The target is the 50S ribosomal protein L7ae from Bacillota.

Target sequence: MNLDLLKRSNKSVGTKQAIKAVQKGLAVQVLIAEDAESHIVTPLYELCAEKNVEVIKVDSMAALGKACGIDVGTASVAILK

Starting binder: MTPAELATLIRHAESVRRLFEKNGFVRAHRLLAEYKRRGLADEAGAARLLRRFTPAEIAMLEKAYQEFIDNQ

The predicted pose of the binder on its target:
Amino acid sequence: MNLDLLKRSNKSVGTKQAIKAVQKGLAVQVLIAEDAESHIVTPLYELCAEKNVEVIKVDSMAALGKACGIDVGTASVAILK
Amino acid sequence: MTPAELATLIRHAESVRRLFEKNGFVRAHRLLAEYKRRGLADEAGAARLLRRFTPAEIAMLEKAYQEFIDNQ
């Protein structure tokens, strides 16, 4: 996955924000970090499966946060329509 | 800050690296990364590490933990 383009994408950062975007039908795909705490991201995985939203796994929270241009790692990002 | 909270930061040391470096807390981040590399991310390892930080480093660790949680 080439994360360099993520900074320019329309997106929601954070697991709660990604859940809201998927619930509202606004997400085209969701990125989830493989080193995220499982209890945090499991509801998002389940929701994406229910709503047929593509999930792309990213190696780490650090890589995902950097791709979004923030100073800390993040577990999840929704890419918006 | 509790040892459990610090253990979380040790496990995710790379995720908070930029925040520590931008605020001038390089030593504190170096210790987190060292403990992660040594497999000391449990509460016992964290409790031992916690005693090595200055009050200013403790305040930064608390801020980093809150920012990390806010970005889950």

All structures here are computer models, and every effect on binding is predicted from them rather than measured.

## Round 1: H12Y

Binder H12, in helix 1, hydrogen-bonds to target E37. What does tyrosine do in its place?

Prediction: H12Y is predicted to bind better and becomes the baseline, the design that later mutations start from. Y12 keeps the bond and also reaches target M61. Its longer ring probably supplies useful hydrophobic contact.

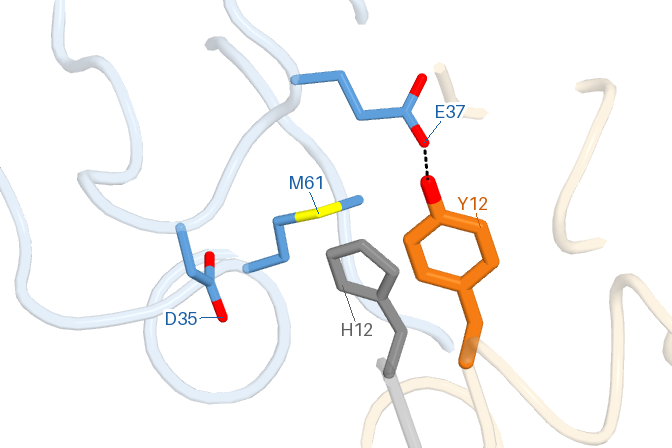
H12Y, with the old side chain gray, the new one orange, and target D35, E37 and M61 blue. The close-ups each come from a single predicted structure, whose polar contacts are dashed; the text counts only contacts that most of the models share.

## Round 2: Y12V and Q72D

Binder Y12 meets target E37 and M61, while the binder's terminal Q72 hydrogen-bonds to target T15 and G73. How do valine and aspartate compare?

Prediction: The pair is a far poorer predicted binder and is dropped. No reliable bound arrangement emerges, so contacts cannot explain the result, and either mutation could be responsible.

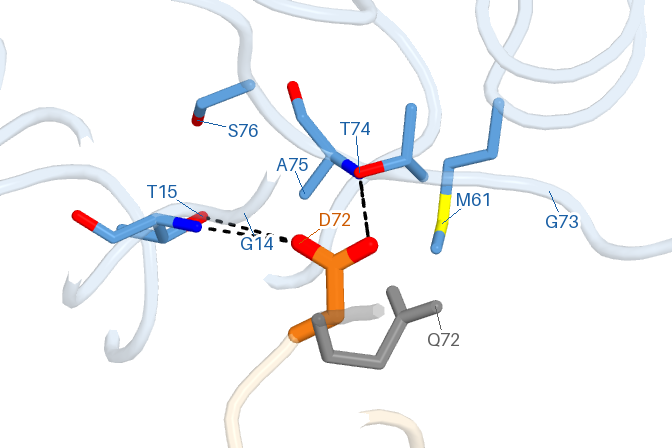
Q72D with target residues including T15, M61 and G73.

## Round 3: R18Q

In helix 1, binder R18 touches target K66, bonds to the I70 backbone and forms a salt bridge with D71. What follows from R18Q?

Prediction: The predicted effect is negative, so R18 stays. Q18 only hydrogen-bonds to target D71, suggesting that this acidic spot prefers a positive partner.

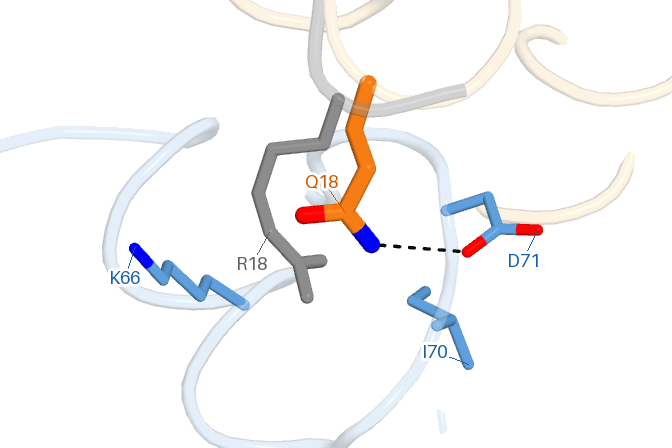
R18Q beside target K66, I70 and D71.

## Round 4: E67Q and N71M

In helix 4, binder E67 touches target V72 near the similarly charged D71. Binder N71 rests against target I70 and V72, its backbone bonding to T74. What happens with glutamine at 67 and methionine at 71?

Prediction: Together they outperform the baseline in silico and are kept. Q67 just grazes target V72, while M71 retains asparagine's partners. Reduced repulsion and a better hydrophobic match may each contribute.

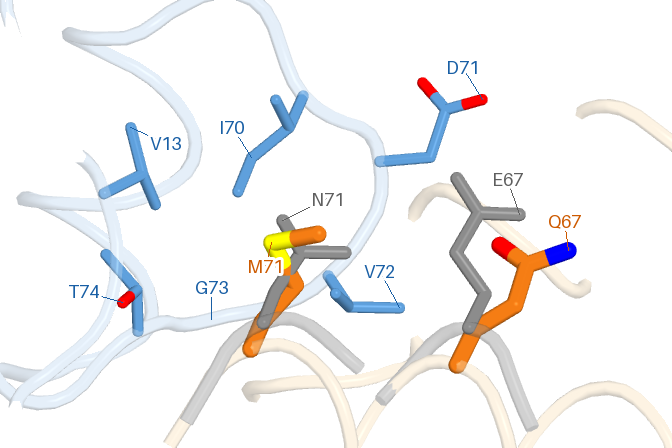
N71M and E67Q near target I70, D71, V72 and T74.

## Round 5: M71N

Binder M71 lies against target I70 and V72. What if asparagine returns while binder Q67 remains?

Prediction: M71N is predicted to diminish binding, so methionine stays. N71 contacts target T74 and A75 but leaves I70 and V72. Methionine apparently has value of its own, plausibly because it suits this nonpolar patch.

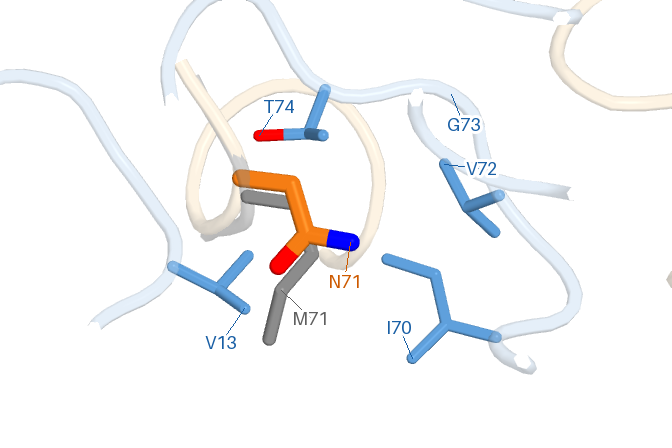
M71N with target I70, V72 and T74.

## Round 6: E14R and L19V

Along helix 1, binder E14 touches target A62, and binder L19 nestles against target D71 and V72. How do arginine at 14 and valine at 19 fare?

Prediction: This design is predicted to bind worse and is set aside. R14 hardly reaches target A62, and V19 keeps target D71 but loses V72. Valine may be too short, though the mutations' effects cannot be separated.

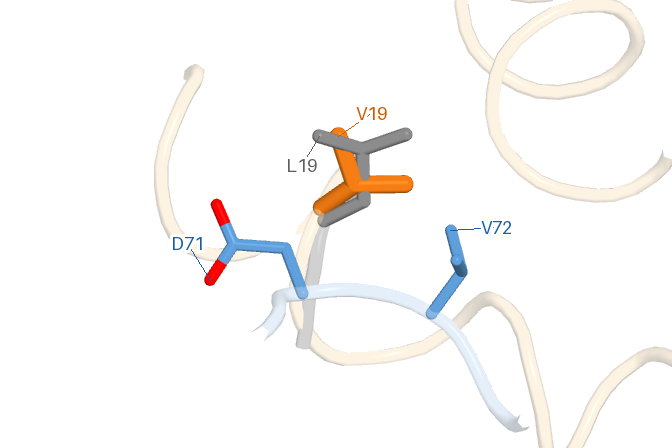
L19V beside target D71 and V72.

## Round 7: S15N and Q72F

Binder S15, in helix 1, shares a backbone hydrogen bond with target G73, and binder Q72 bonds to target T15 and G73. What comes of enlarging both through S15N and Q72F?

Prediction: The predicted effect is strongly negative, and neither is kept. N15 adds contacts with target M61 and A62, and F72 reaches target I40 and M61, while binder E14 loses target A62. Added contacts do not explain the decline, though crowding is possible.

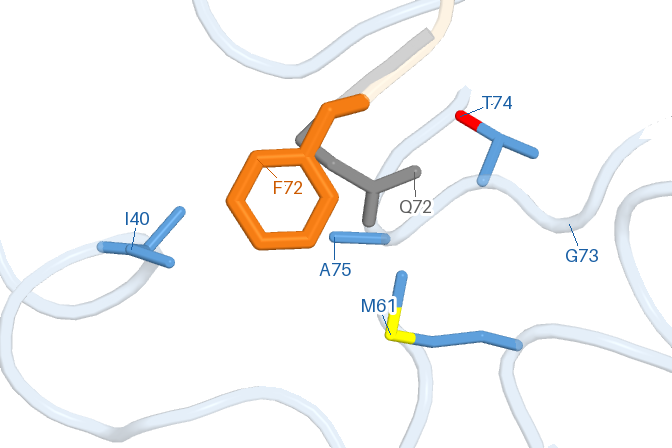
Q72F with target I40, M61 and A75.

## Round 8: Q72R

Binder Q72 still bonds to target T15 and the G73 backbone. What does arginine alone do here?

Prediction: Q72R is predicted to boost binding and joins the baseline. R72 gives up target G73 but keeps T15, leans on I40 and forms a salt bridge with E37. Its length and charge seem suited to a hydrophobic residue beside an acidic one.

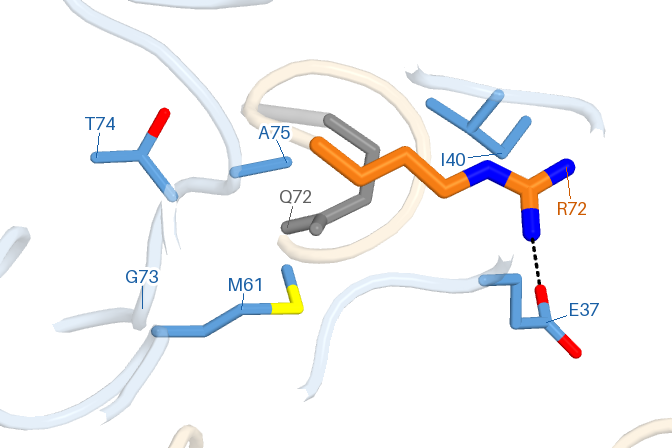
Q72R with target E37, I40 and G73.

## Round 9: M71N

Binder M71 still covers target I70 and V72. With binder R72 present, how does asparagine compare?

Prediction: M71N underperforms in silico and is discarded. N71 keeps the same partners this time, but binder R72 loses its salt bridge to target E37. That shift may matter, as may placing a polar amide against nonpolar side chains.

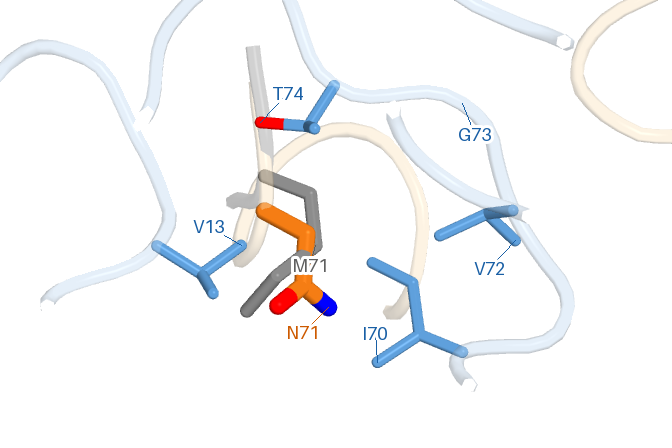
M71N near target V13, I70 and V72.

## Round 10: R72P

Binder R72 engages target E37 and I40, and its backbone bonds to target T15. What does proline change?

Prediction: R72P is predicted to bind far worse, so arginine remains. The backbone bonds survive, but contact with target E37 and I40 disappears from this position, suggesting that arginine's side chain contributes substantially.

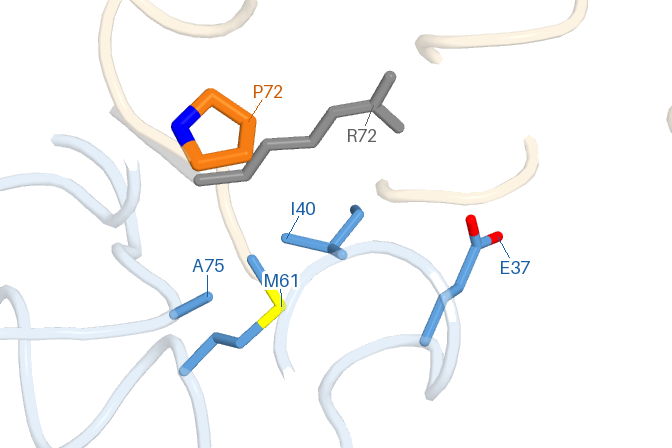
R72P with target E37, I40 and M61.

## Round 11: R11A and E14L

In helix 1, binder R11 and E14 only brush target E37 and A62, respectively. What if they become alanine and leucine?

Prediction: The pair underperforms heavily in silico and is dropped. Neither new residue contacts the target consistently, and binder Y12 and R18 lose contacts with target E37 and I70, respectively. The charged originals may help position the helix, but their separate roles are unresolved.

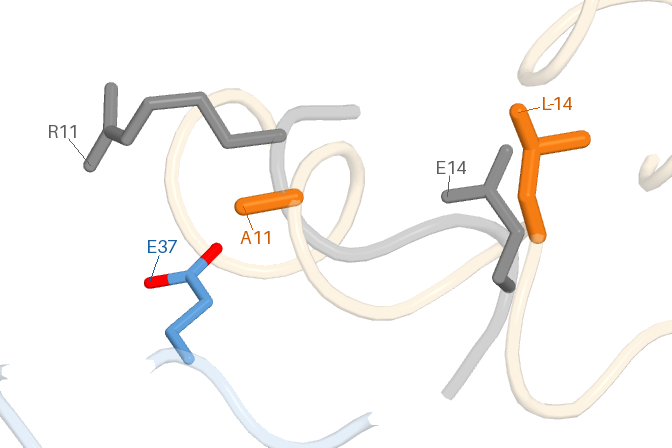
R11A and E14L near target E37, with the old binder overlaid on the new pose.

## Round 12: R18W

Binder R18 bonds to the target's I70 backbone and pairs with its D71. How does tryptophan fare there?

Prediction: R18W is a poorer predicted binder, leaving the baseline unchanged. W18 touches and hydrogen-bonds to target D71 but, like glutamine, is neutral. Lost charge is again a likely cause.

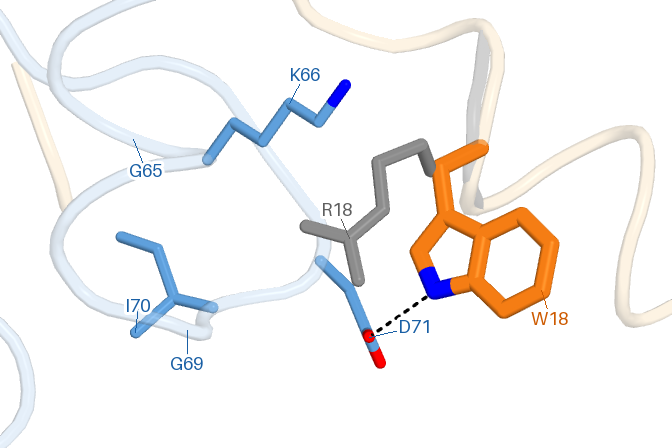
R18W beside target K66, I70 and D71.

## Round 13: E14Q and L19M

Binder E14 skims target A62, and binder L19 sits against target D71 and V72. What do glutamine at 14 and methionine at 19 bring?

Prediction: They are predicted to diminish binding and are not retained. Both keep their predecessors' contacts, while binder Y12 switches its hydrogen bond from target D35 to E37. The contacts offer no clear explanation.

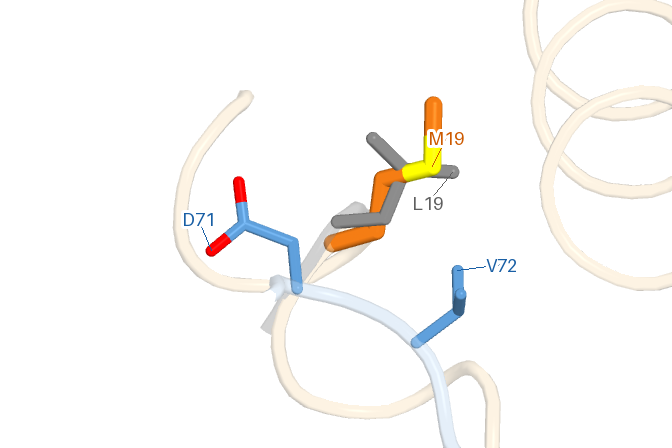
L19M beside target D71 and V72.

## Round 14: M71S

Binder M71 contacts target I70, V72 and T74. What happens with a small, polar serine?

Prediction: The predicted effect is negative, and M71 stays. S71 keeps the backbone bond to target T74 and adds a bond to G73, but loses I70 and V72. The hydrogen bond apparently cannot replace hydrophobic contact.

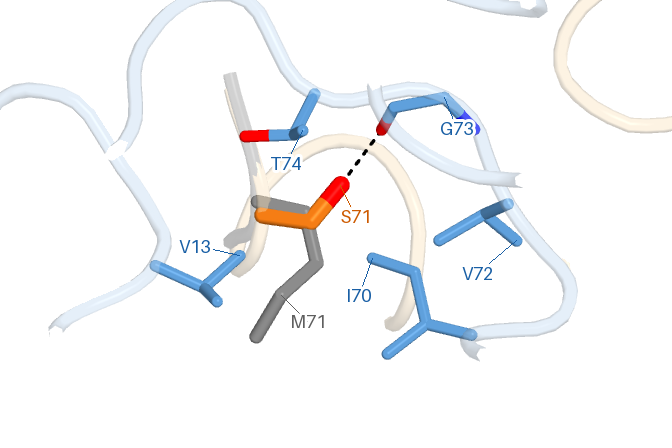
M71S with target I70, V72, G73 and T74.

## Round 15: S15V and K22M

In helix 1, binder S15 bonds through its backbone to target G73, and binder K22 forms a salt bridge with target D71. What results from S15V with K22M?

Prediction: The design is predicted to bind much worse and is discarded. V15 presses against target M61 and G73, M22 loses the salt bridge, and binder L19 and F68 leave target V72 and M61, respectively. Crowding, lost charge or both could be responsible.

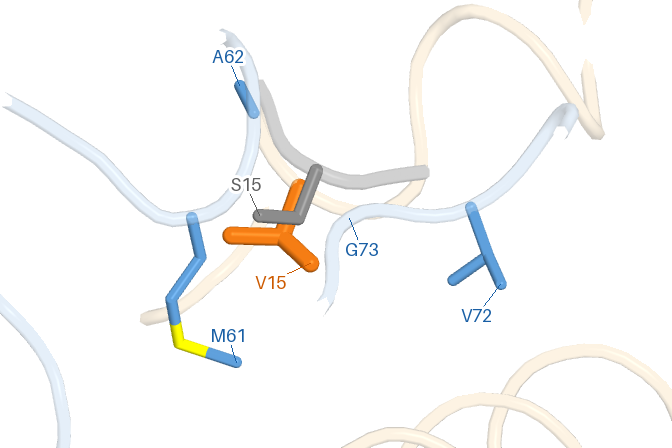
S15V among target M61, A62, V72 and G73.

## Round 16: R18K and F68H

Binder R18 engages target I70 and D71, while binder F68, in helix 4, rests on target M61. How do lysine at 18 and histidine at 68 compare?

Prediction: The pair gives a better predicted binder and becomes the baseline. K18 touches target D71 without a salt bridge, H68 keeps target M61, and binder M71 shifts from target I70 toward T74 and A75. Retained charge may make lysine acceptable, but the contacts neither explain the gain nor assign it to one mutation.

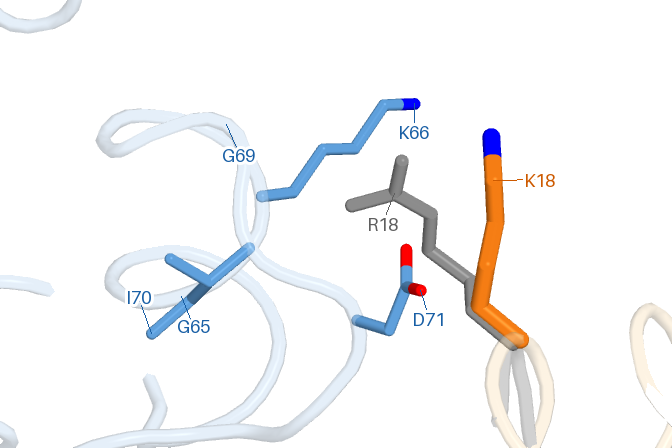
R18K beside target K66, I70 and D71.

## What does this target want?

The best design carries H12Y, R18K, E67Q, F68H, N71M and Q72R. It is predicted to bind far better than the start, with a confidently modelled interface.

Final binder: MTPAELATLIRYAESVRKLFEKNGFVRAHRLLAEYKRRGLADEAGAARLLRRFTPAEIAMLEKAYQQHIDMR

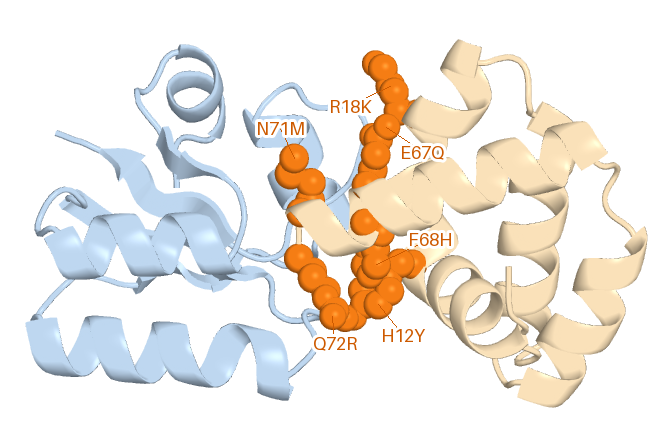
The final complex, with the target pale blue, the binder pale orange and side chains that differ from the start as orange spheres.

The predictions most clearly favor binder tyrosine at 12 against target D35 and M61, methionine at 71 against target V72, and arginine at 72 reaching target E37 and I40. They also favor a positive residue at binder 18, near target D71.

Evidence from paired mutations is less certain. It supports keeping the binder's charged R11 and E14, small S15, hydrophobic L19 and salt-bridging K22, with neutral Q67 near target D71 and a histidine ring at 68 on target M61.

The predictions disfavor neutral replacements at binder 18, short polar residues at 71 and proline at 72. Extra bulk at 15 also looks risky, even when it adds contacts.